Designing an antibody Fv against a bacterial DUF2924 domain-containing protein

Target sequence: MPKGVRKKRKIPAVGTTFERNFKGTVYTLAVAEEDGTIKYAIGDEMFNSPTAAAQSLVKYKYEVNGWVFWGMKNY

Starting heavy and light chains, each numbered sequentially: VH: EVQLVESGGGLVQPGGSLRLSCAASGYLLDHDATNWVRQAPGKGLEWMGWIRPRDFKTIYADSVKGRFTFSLDTSKSTAYLQMNSLRAEDTAVYYCARKINFFVFAYWGQGTLVTVSS VL: DIQMTQSPSSLSASVGDRVTITCKASQNIYNFLAWYQQKPGKAPKALIYSASSLESGVPYRFSGSGSGTDFTLTISSLQPEDFATYYCQQYSSTRATFGQGTKVEIK

This is the structural model for those sequences.
């Protein structure tokens, strides 16, 4: 693969979880499904992407790559 | 250590109103909702709905929609359940419960009894 | 809403018995299933999450299995403190639902 060409990300199976220690708290991201659509859950809140989920934790302080934040590089 | 304590239960006449409190202590995630669960005498657990601290979104079970209202006072780490137009079938022990990061309800209060009787 | 059906509604057993309780969901809930134990006058206590993962401090005689729609809670050797009512609960939906409960009684 040429340098700079991005592979399509492999979507983790529903039920897979990822953890991140952020400011002393361990957060869990769970891969879920709602009406046939893959969702990414923190607690009782579902997001459309790992990035949206991570952004909810960092709020408006800085932009974040959710795949990096949650340690999802293998996907 | 997370703890939840319900209060405000008691005896109330049909058609009356009552407000329950769920005081939380310890660290709780804003993404985790406070769920209300009730149990009528000798019956199973009935989920009633939840309120989420992060955005105050609410979801109500059909059995209580329109009559019950959830609210939060985040400065006191307290959730409230306002019950109106109470009926005999609302007689139950009322619990508040919270999850750990999507999973099981790991934190429950001790419950508060509401009796709706003439 | 997703219906959760437990079997049996009650059972009688002796100390040392193997006890099996089943829970069936009306649709696929993947592994998003929890099991709770409740003793009279007490709040429910979580035993298992993700269908088969034991909560911290729960004895190893408790185990869970299944995925999709069919789930099982097993107590491998019933102890006196295990006489209680057990509930399954799905969290696949933002609208939680509980099974109707299974009362485990001393024979």
């Amino acid at each position: 693969m040429p340098k700079g060409v991005r592979k399509k990300r492999k979507i983790p199976a529903v039920g897979t979880t990822f953890e991140r220690n952020f400011k002393g708290t361990v957060y869990t991201l769970a891969v879920a499904e709602e009406d046939g659509t893959i969702k990414y859950a923190i607690g009782d809140e579902m997001f459309n992407s790992p990035t949206a989920a991570a952004q909810s934790l960092v709020k408006y302080k800085y932009e974040v790559n959710g795949w990096v934040f949650w340690g999802m590089k293998n996907y | 250590e997370v703890q939840l304590v319900e209060s405000g239960g008691g005896l109330v006449q049909p058609g009356g109103s009552l407000r329950l409190s769920c005081a939380a202590s310890g660290y709780l995630l804003d993404h985790d909702a406070t769920n209300w669960v009730r149990q009528a005498p000798g019956k199973g657990l009935e989920w009633m709905g939840w309120i989420r601290p992060r955005d105050f979104k609410t979801i109500y079970a059909d059995s209580v929609k329109g009559r019950f209202t959830f609210s939060l006072d985040t400065s006191k780490s307290t959730a409230y359940l306002q019950m109106n137009s109470l009926r005999a079938e609302d007689t139950a022990v009322y619990y508040c419960a919270r999850k750990i990061n999507f999973f099981v309800f790991a934190y429950w209060g001790q419950g508060t009894l509401v009796t709706v009787s003439s | 809403d997703i219906q959760m059906t437990q079997s049996p509604s009650s059972l009688s057993a002796s100390v040392g018995d193997r006890v099996t309780i089943t829970c069936k969901a009306s649709q696929n809930i993947y592994n998003f299933l929890a099991w709770y134990q409740q003793k009279p006058g007490k709040a429910p206590k979580a035993l298992i999450y993700s269908a088969s993962s034991l909560e911290s401090g729960v004895p190893y005689r408790f185990s869970g299995s299944g995925s999709g729609t069919d789930f099982t809670l097993t107590i491998s050797s019933l102890q006196p403190e295990d006489f209680a009512t057990y509930y399954c609960q799905q969290y696949s939906s933002t609208r939680a639902t509980f099974g109707q409960g299974t009362k485990v009684e001393i024979k």

All structures and binding effects described here come from prediction rather than measurement.

1. How does heavy L29I alter the way the binder recognises the target? Predicted recognition worsens relative to the starting design. In CDR-H1, L29 packs on target Y27, whereas isoleucine finds no steady contact. Heavy H31 and R52 also lose hydrogen bonds to the backbone of target D44, so branching nearer the main chain may unsettle the loop's fit.

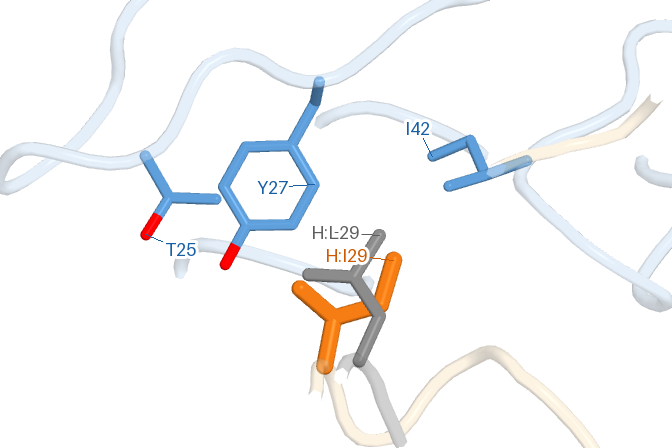
Heavy L29I near target T25, Y27 and I42, with the old side chain gray, the new one orange and target residues blue. Each close-up shows one of several predicted models, with close polar atoms joined by dashes; the discussion ignores those that don't recur across predictions.

2. Is light F32W a gain-of-affinity mutation? No, it reduces predicted affinity. This CDR-L1 phenylalanine rests on target V14, G15 and A32. Tryptophan keeps the first two but loses A32, suggesting that the larger ring fits this patch less well.

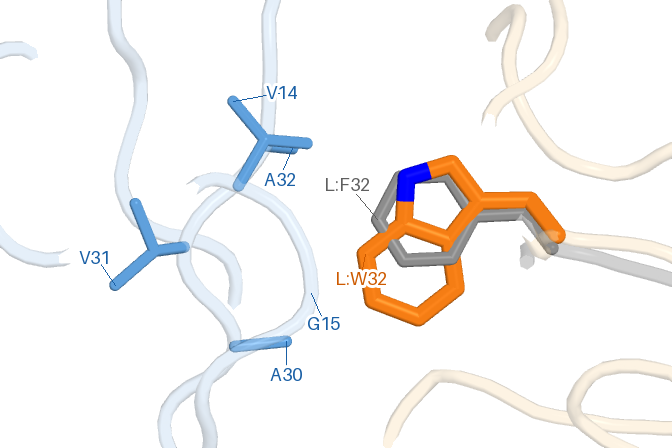
Light F32W with target V14, G15 and A30 to A32.

3. Does heavy R54Y send binding up, send it down or leave it flat? Sharply down, in the prediction. R54 in CDR-H2 forms a salt bridge with target E45, and the tyrosine variant cannot be placed reliably on the target. The positive charge probably matters, especially with heavy D55 also close to that glutamate.

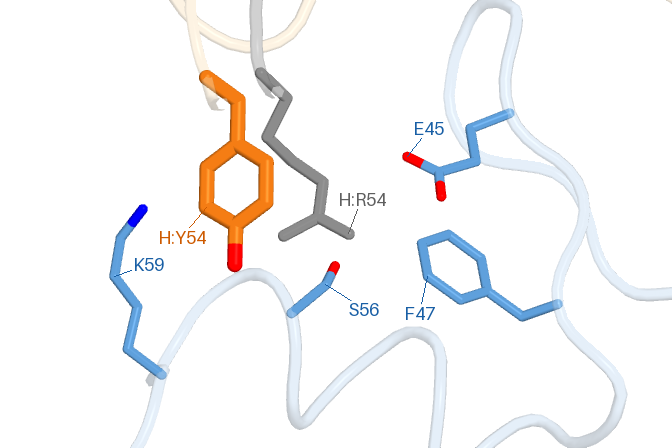
Heavy R54Y with target E45, F47, S56 and K59.

4. Is binding preserved, improved or reduced following light Y30D? It is predicted to be greatly reduced. Y30 in CDR-L1 lies against target V14 and E33, while the variant has no dependable bound arrangement. Aspartate removes the ring's broad packing surface and may also repel E33.

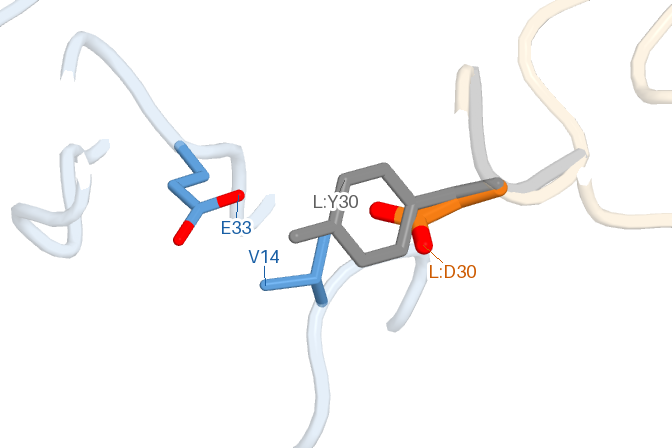
Light Y30D, laid onto the earlier design's pose, with target V14 and E33.

5. Does heavy R52P improve binding, or is it a liability? It is a predicted liability. In CDR-H2, R52 hydrogen-bonds to the backbone of target D44 and packs on E45. Proline cannot donate a hydrogen bond and makes no lasting contact. A new salt bridge between heavy D30 and target K59 apparently fails to compensate.

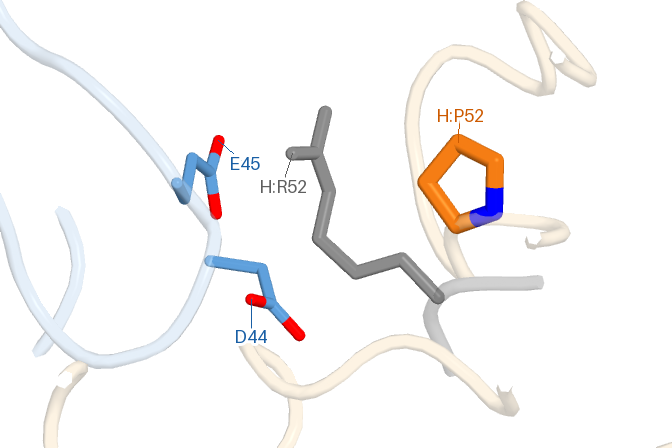
Heavy R52P with target D44 and E45.

6. Does heavy N101S rate as positive, negative or null for affinity? Null, most likely, according to the prediction. N101 in CDR-H3 hydrogen-bonds to the backbone of target V26 and packs on Y27 and T28. Serine only grazes target T28 and G43, and heavy F102 loses contact with G43. These contacts seem dispensable here, and the starting design stays the best design so far.

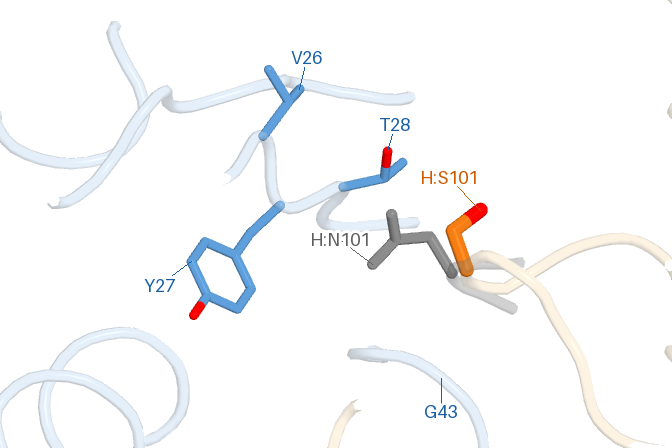
Heavy N101S with target V26, Y27, T28 and G43.

7. How does light Y30Q change recognition of the target? Modelled recognition becomes much worse. The tyrosine's packing on target V14 and E33 gives way to a complex with no reliable placement. Glutamine is neutral, so charge repulsion cannot explain both this and step 4. The missing ring is the likelier common cause.

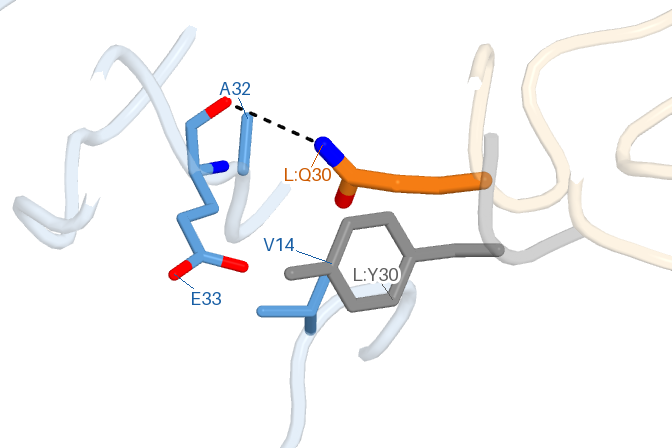
Light Y30Q with target V14, A32 and E33.

8. Does heavy D32N bring a gain in affinity? Yes, predicted affinity improves. D32 in CDR-H1 holds a negative charge close to target D44. Asparagine is similar in size but neutral, and just brushes target G43 and D44. Relief of repulsion probably explains the gain, which comes even though heavy F102 loses contact with target G43. This becomes the best design so far, and D32N is carried forward.

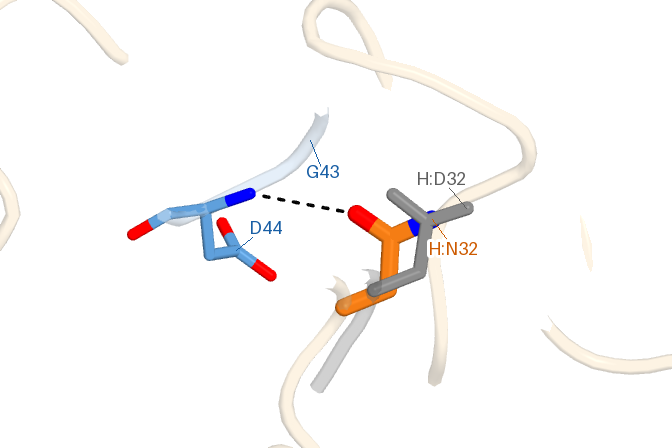
Heavy D32N with target G43 and D44.

9. Does binding go up, go down or stay flat with heavy R52Y? Down, as modelled. Tyrosine packs on target E45 and hydrogen-bonds to it, but gives up arginine's bond to the D44 backbone. Light Y30 gains a hydrogen bond to target E33, while heavy H31 loses packing on target S56. Both replacements of R52 sacrifice the backbone bond and a positive charge beside an acidic patch, which may be why both fare worse.

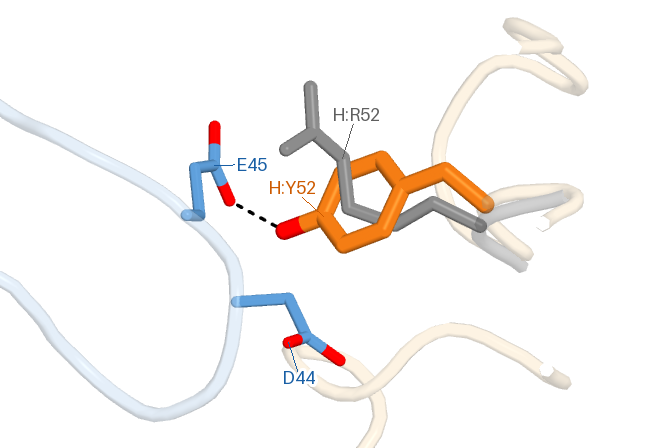
Heavy R52Y with target D44 and E45.

10. With D32N in place, does heavy N101S preserve, improve or reduce binding? Predicted binding is preserved. In this background, asparagine itself makes only glancing contact with target T28 and G43, and serine does the same. There seems little to lose or gain, and N101 stays.

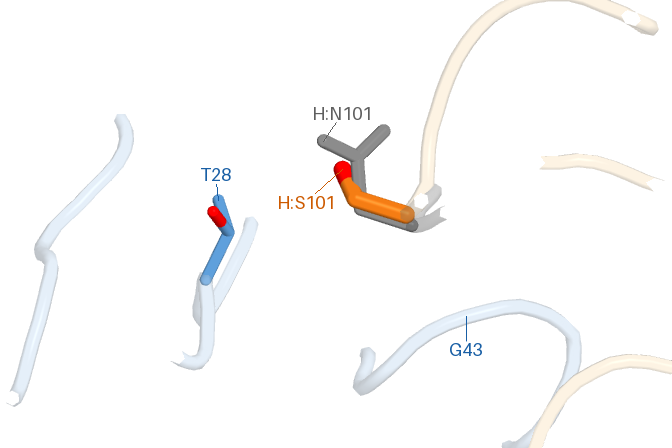
Heavy N101S with target T28 and G43.

11. Is heavy F102Y an improvement or a liability? Neither, as it is predicted to be neutral. F102 in CDR-H3 covers target A30, A32 and A41, all small strand residues. Tyrosine keeps A30 and A41, so the ring seems to do much the same job with a hydroxyl attached. The mutation is not kept.

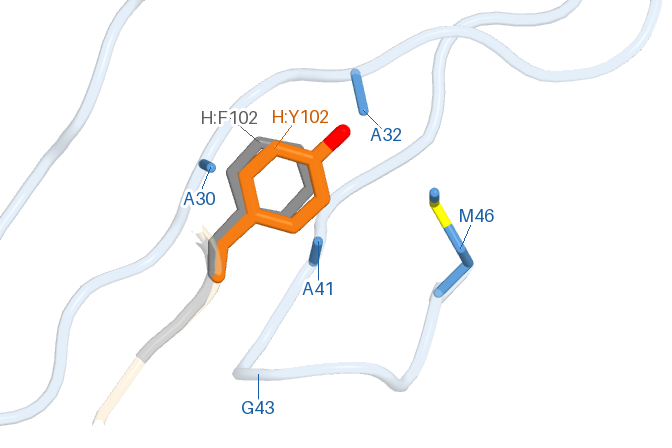
Heavy F102Y with target A30, A32, A41, G43 and M46.

12. Is light Y30K positive, negative or null for affinity? Strongly negative, by prediction. Lysine forms a salt bridge with target E33 but gives up tyrosine's packing on V14. Light F32 also loses target G15, although heavy F102 picks up target M46. Acidic, neutral and basic replacements all fare badly at light position 30, which points to aromatic packing as the requirement.

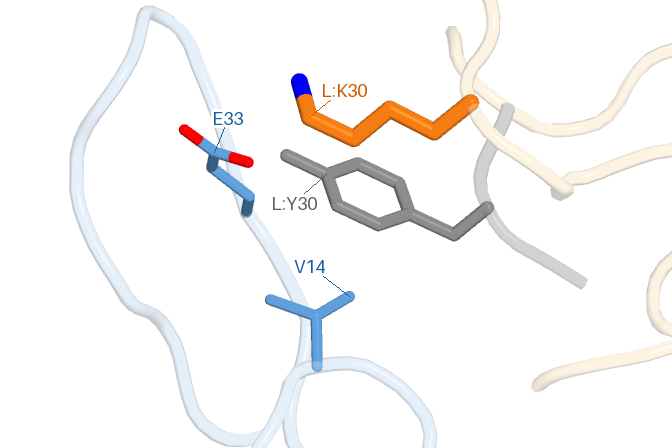
Light Y30K with target V14 and E33.

13. What does heavy F102S do to recognition of the target? Predicted recognition worsens greatly. Serine leaves the three target alanines and only skims G43. Heavy H31 loses its backbone bond with target D44 and its packing on E45 and F47. New hydrogen bonds from heavy H31 to target E45 and heavy N35 to target D44 do not rescue the design. Since tyrosine is tolerated, the ring probably helps seat the binder at this stage.

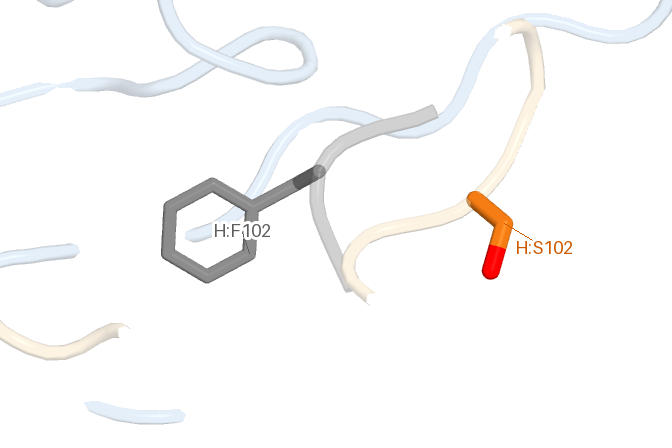
Heavy F102S, with the old binder laid onto the new pose.

14. Is heavy I100G a mutation that raises affinity? Yes, computed affinity rises. Neither residue at this CDR-H3 position touches the target steadily, but heavy N101 gains hydrogen bonds to both the backbone and side chain of target T28. Heavy F102 leaves target A30 and A41, and heavy F103 leaves target T17. Glycine's flexibility plausibly lets the loop settle differently against the strands. The best design so far now carries heavy D32N/I100G.

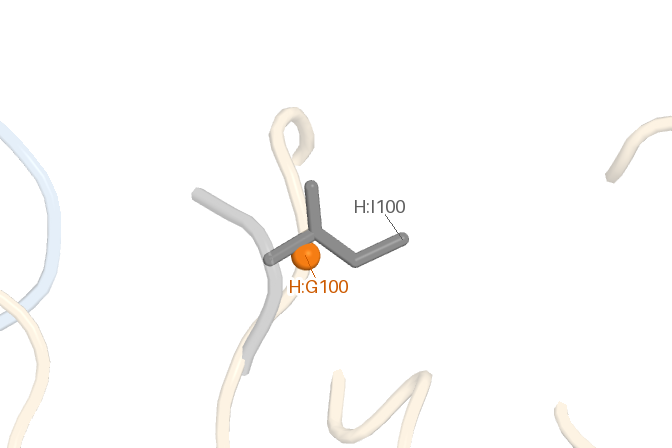
Heavy I100G, with no target residue close enough to be drawn.

15. Is binding up, down or flat after heavy V104T? Flat, in the prediction. Neither valine nor the similarly shaped threonine holds a contact with the target from this CDR-H3 position, so the added polarity probably has little to act on. V104 stays.

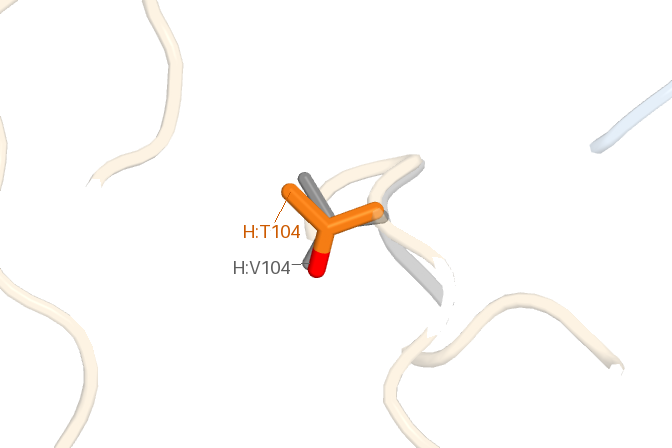
Heavy V104T, with no target residue close enough to be drawn.

16. Does light T94S leave binding preserved, improved or reduced? Preserved, as modelled. T94 in CDR-L3 has only a marginal contact with target M46, and serine, one methyl group smaller, has no steady one. That contact appears to contribute little, and the mutation is not kept.

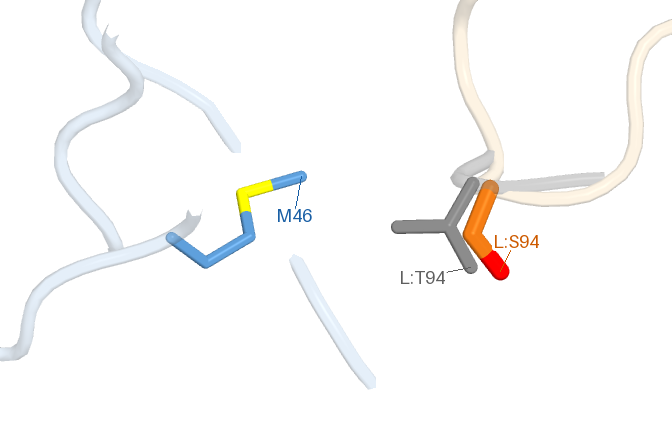
Light T94S with target M46.

17. Does heavy W50H help binding or hinder it? Neither, with predicted binding about the same. W50 in CDR-H2 grazes target D44, whereas histidine packs against it, and heavy D55 no longer sits close to target E45. These changes look favorable, and the contacts do not explain the lack of gain. W50 stays.

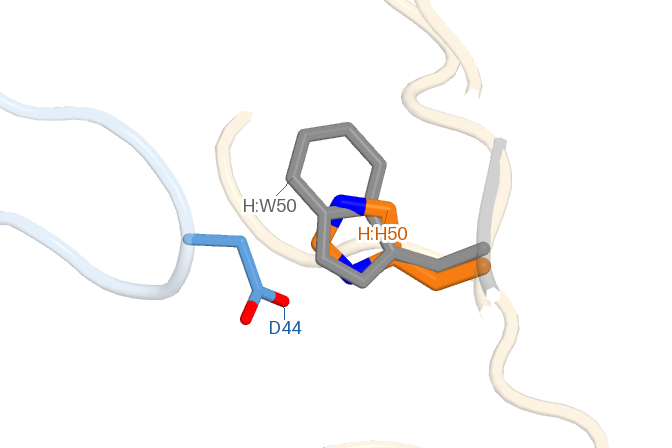
Heavy W50H with target D44.

18. How does heavy F103V rate for affinity: positive, negative or null? Very negative, according to the prediction. In the best design so far, this CDR-H3 ring spreads over target T28, A30, A41, I42 and G43. Valine holds none of them, and heavy N101 loses two hydrogen bonds to target T28. Heavy F102 shifts onto target Y27, T28 and I42, but apparently cannot replace the lost anchor.

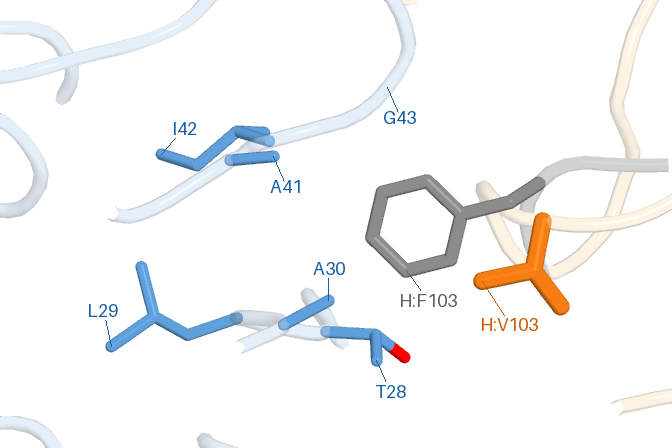
Heavy F103V with target T28, L29, A30, A41, I42 and G43.

The best design overall carries heavy D32N/I100G. It is predicted to bind far better than the starting design, and its interface is modelled with confidence.

Final sequences: VH: EVQLVESGGGLVQPGGSLRLSCAASGYLLDHNATNWVRQAPGKGLEWMGWIRPRDFKTIYADSVKGRFTFSLDTSKSTAYLQMNSLRAEDTAVYYCARKGNFFVFAYWGQGTLVTVSS VL: DIQMTQSPSSLSASVGDRVTITCKASQNIYNFLAWYQQKPGKAPKALIYSASSLESGVPYRFSGSGSGTDFTLTISSLQPEDFATYYCQQYSSTRATFGQGTKVEIK

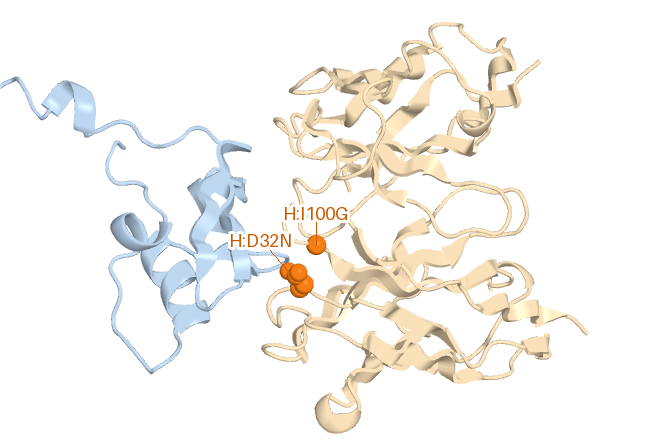
The final complex, with the target pale blue, the binder pale orange and the side chains that differ from the start as orange spheres.

Around target D44 and E45, the predictions favor positive charge and backbone hydrogen bonds. Heavy R52, R54 and K99 supply the charge, while heavy H31 pairs with the D44 backbone and packs on target I42, E45, F47 and S56. They favor keeping both arginines and placing neutral asparagine instead of aspartate at heavy position 32.

On the target's small nonpolar residues, the predictions favor aromatic rings: heavy F103 over the strand surface around A30 and A41, and light Y30 and F32 around V14. Heavy position 102 also prefers a ring, though that is tested only before I100G. Glycine at heavy position 100 appears to help heavy N101 bond to target T28, and leucine at heavy position 29 suits target Y27.

The predictions argue against trading these rings for small or polar side chains, even to gain a salt bridge, and against enlarging light F32 to tryptophan. Heavy positions 50 and 104 and light position 94 tolerate the mutations tried but offer no predicted gain.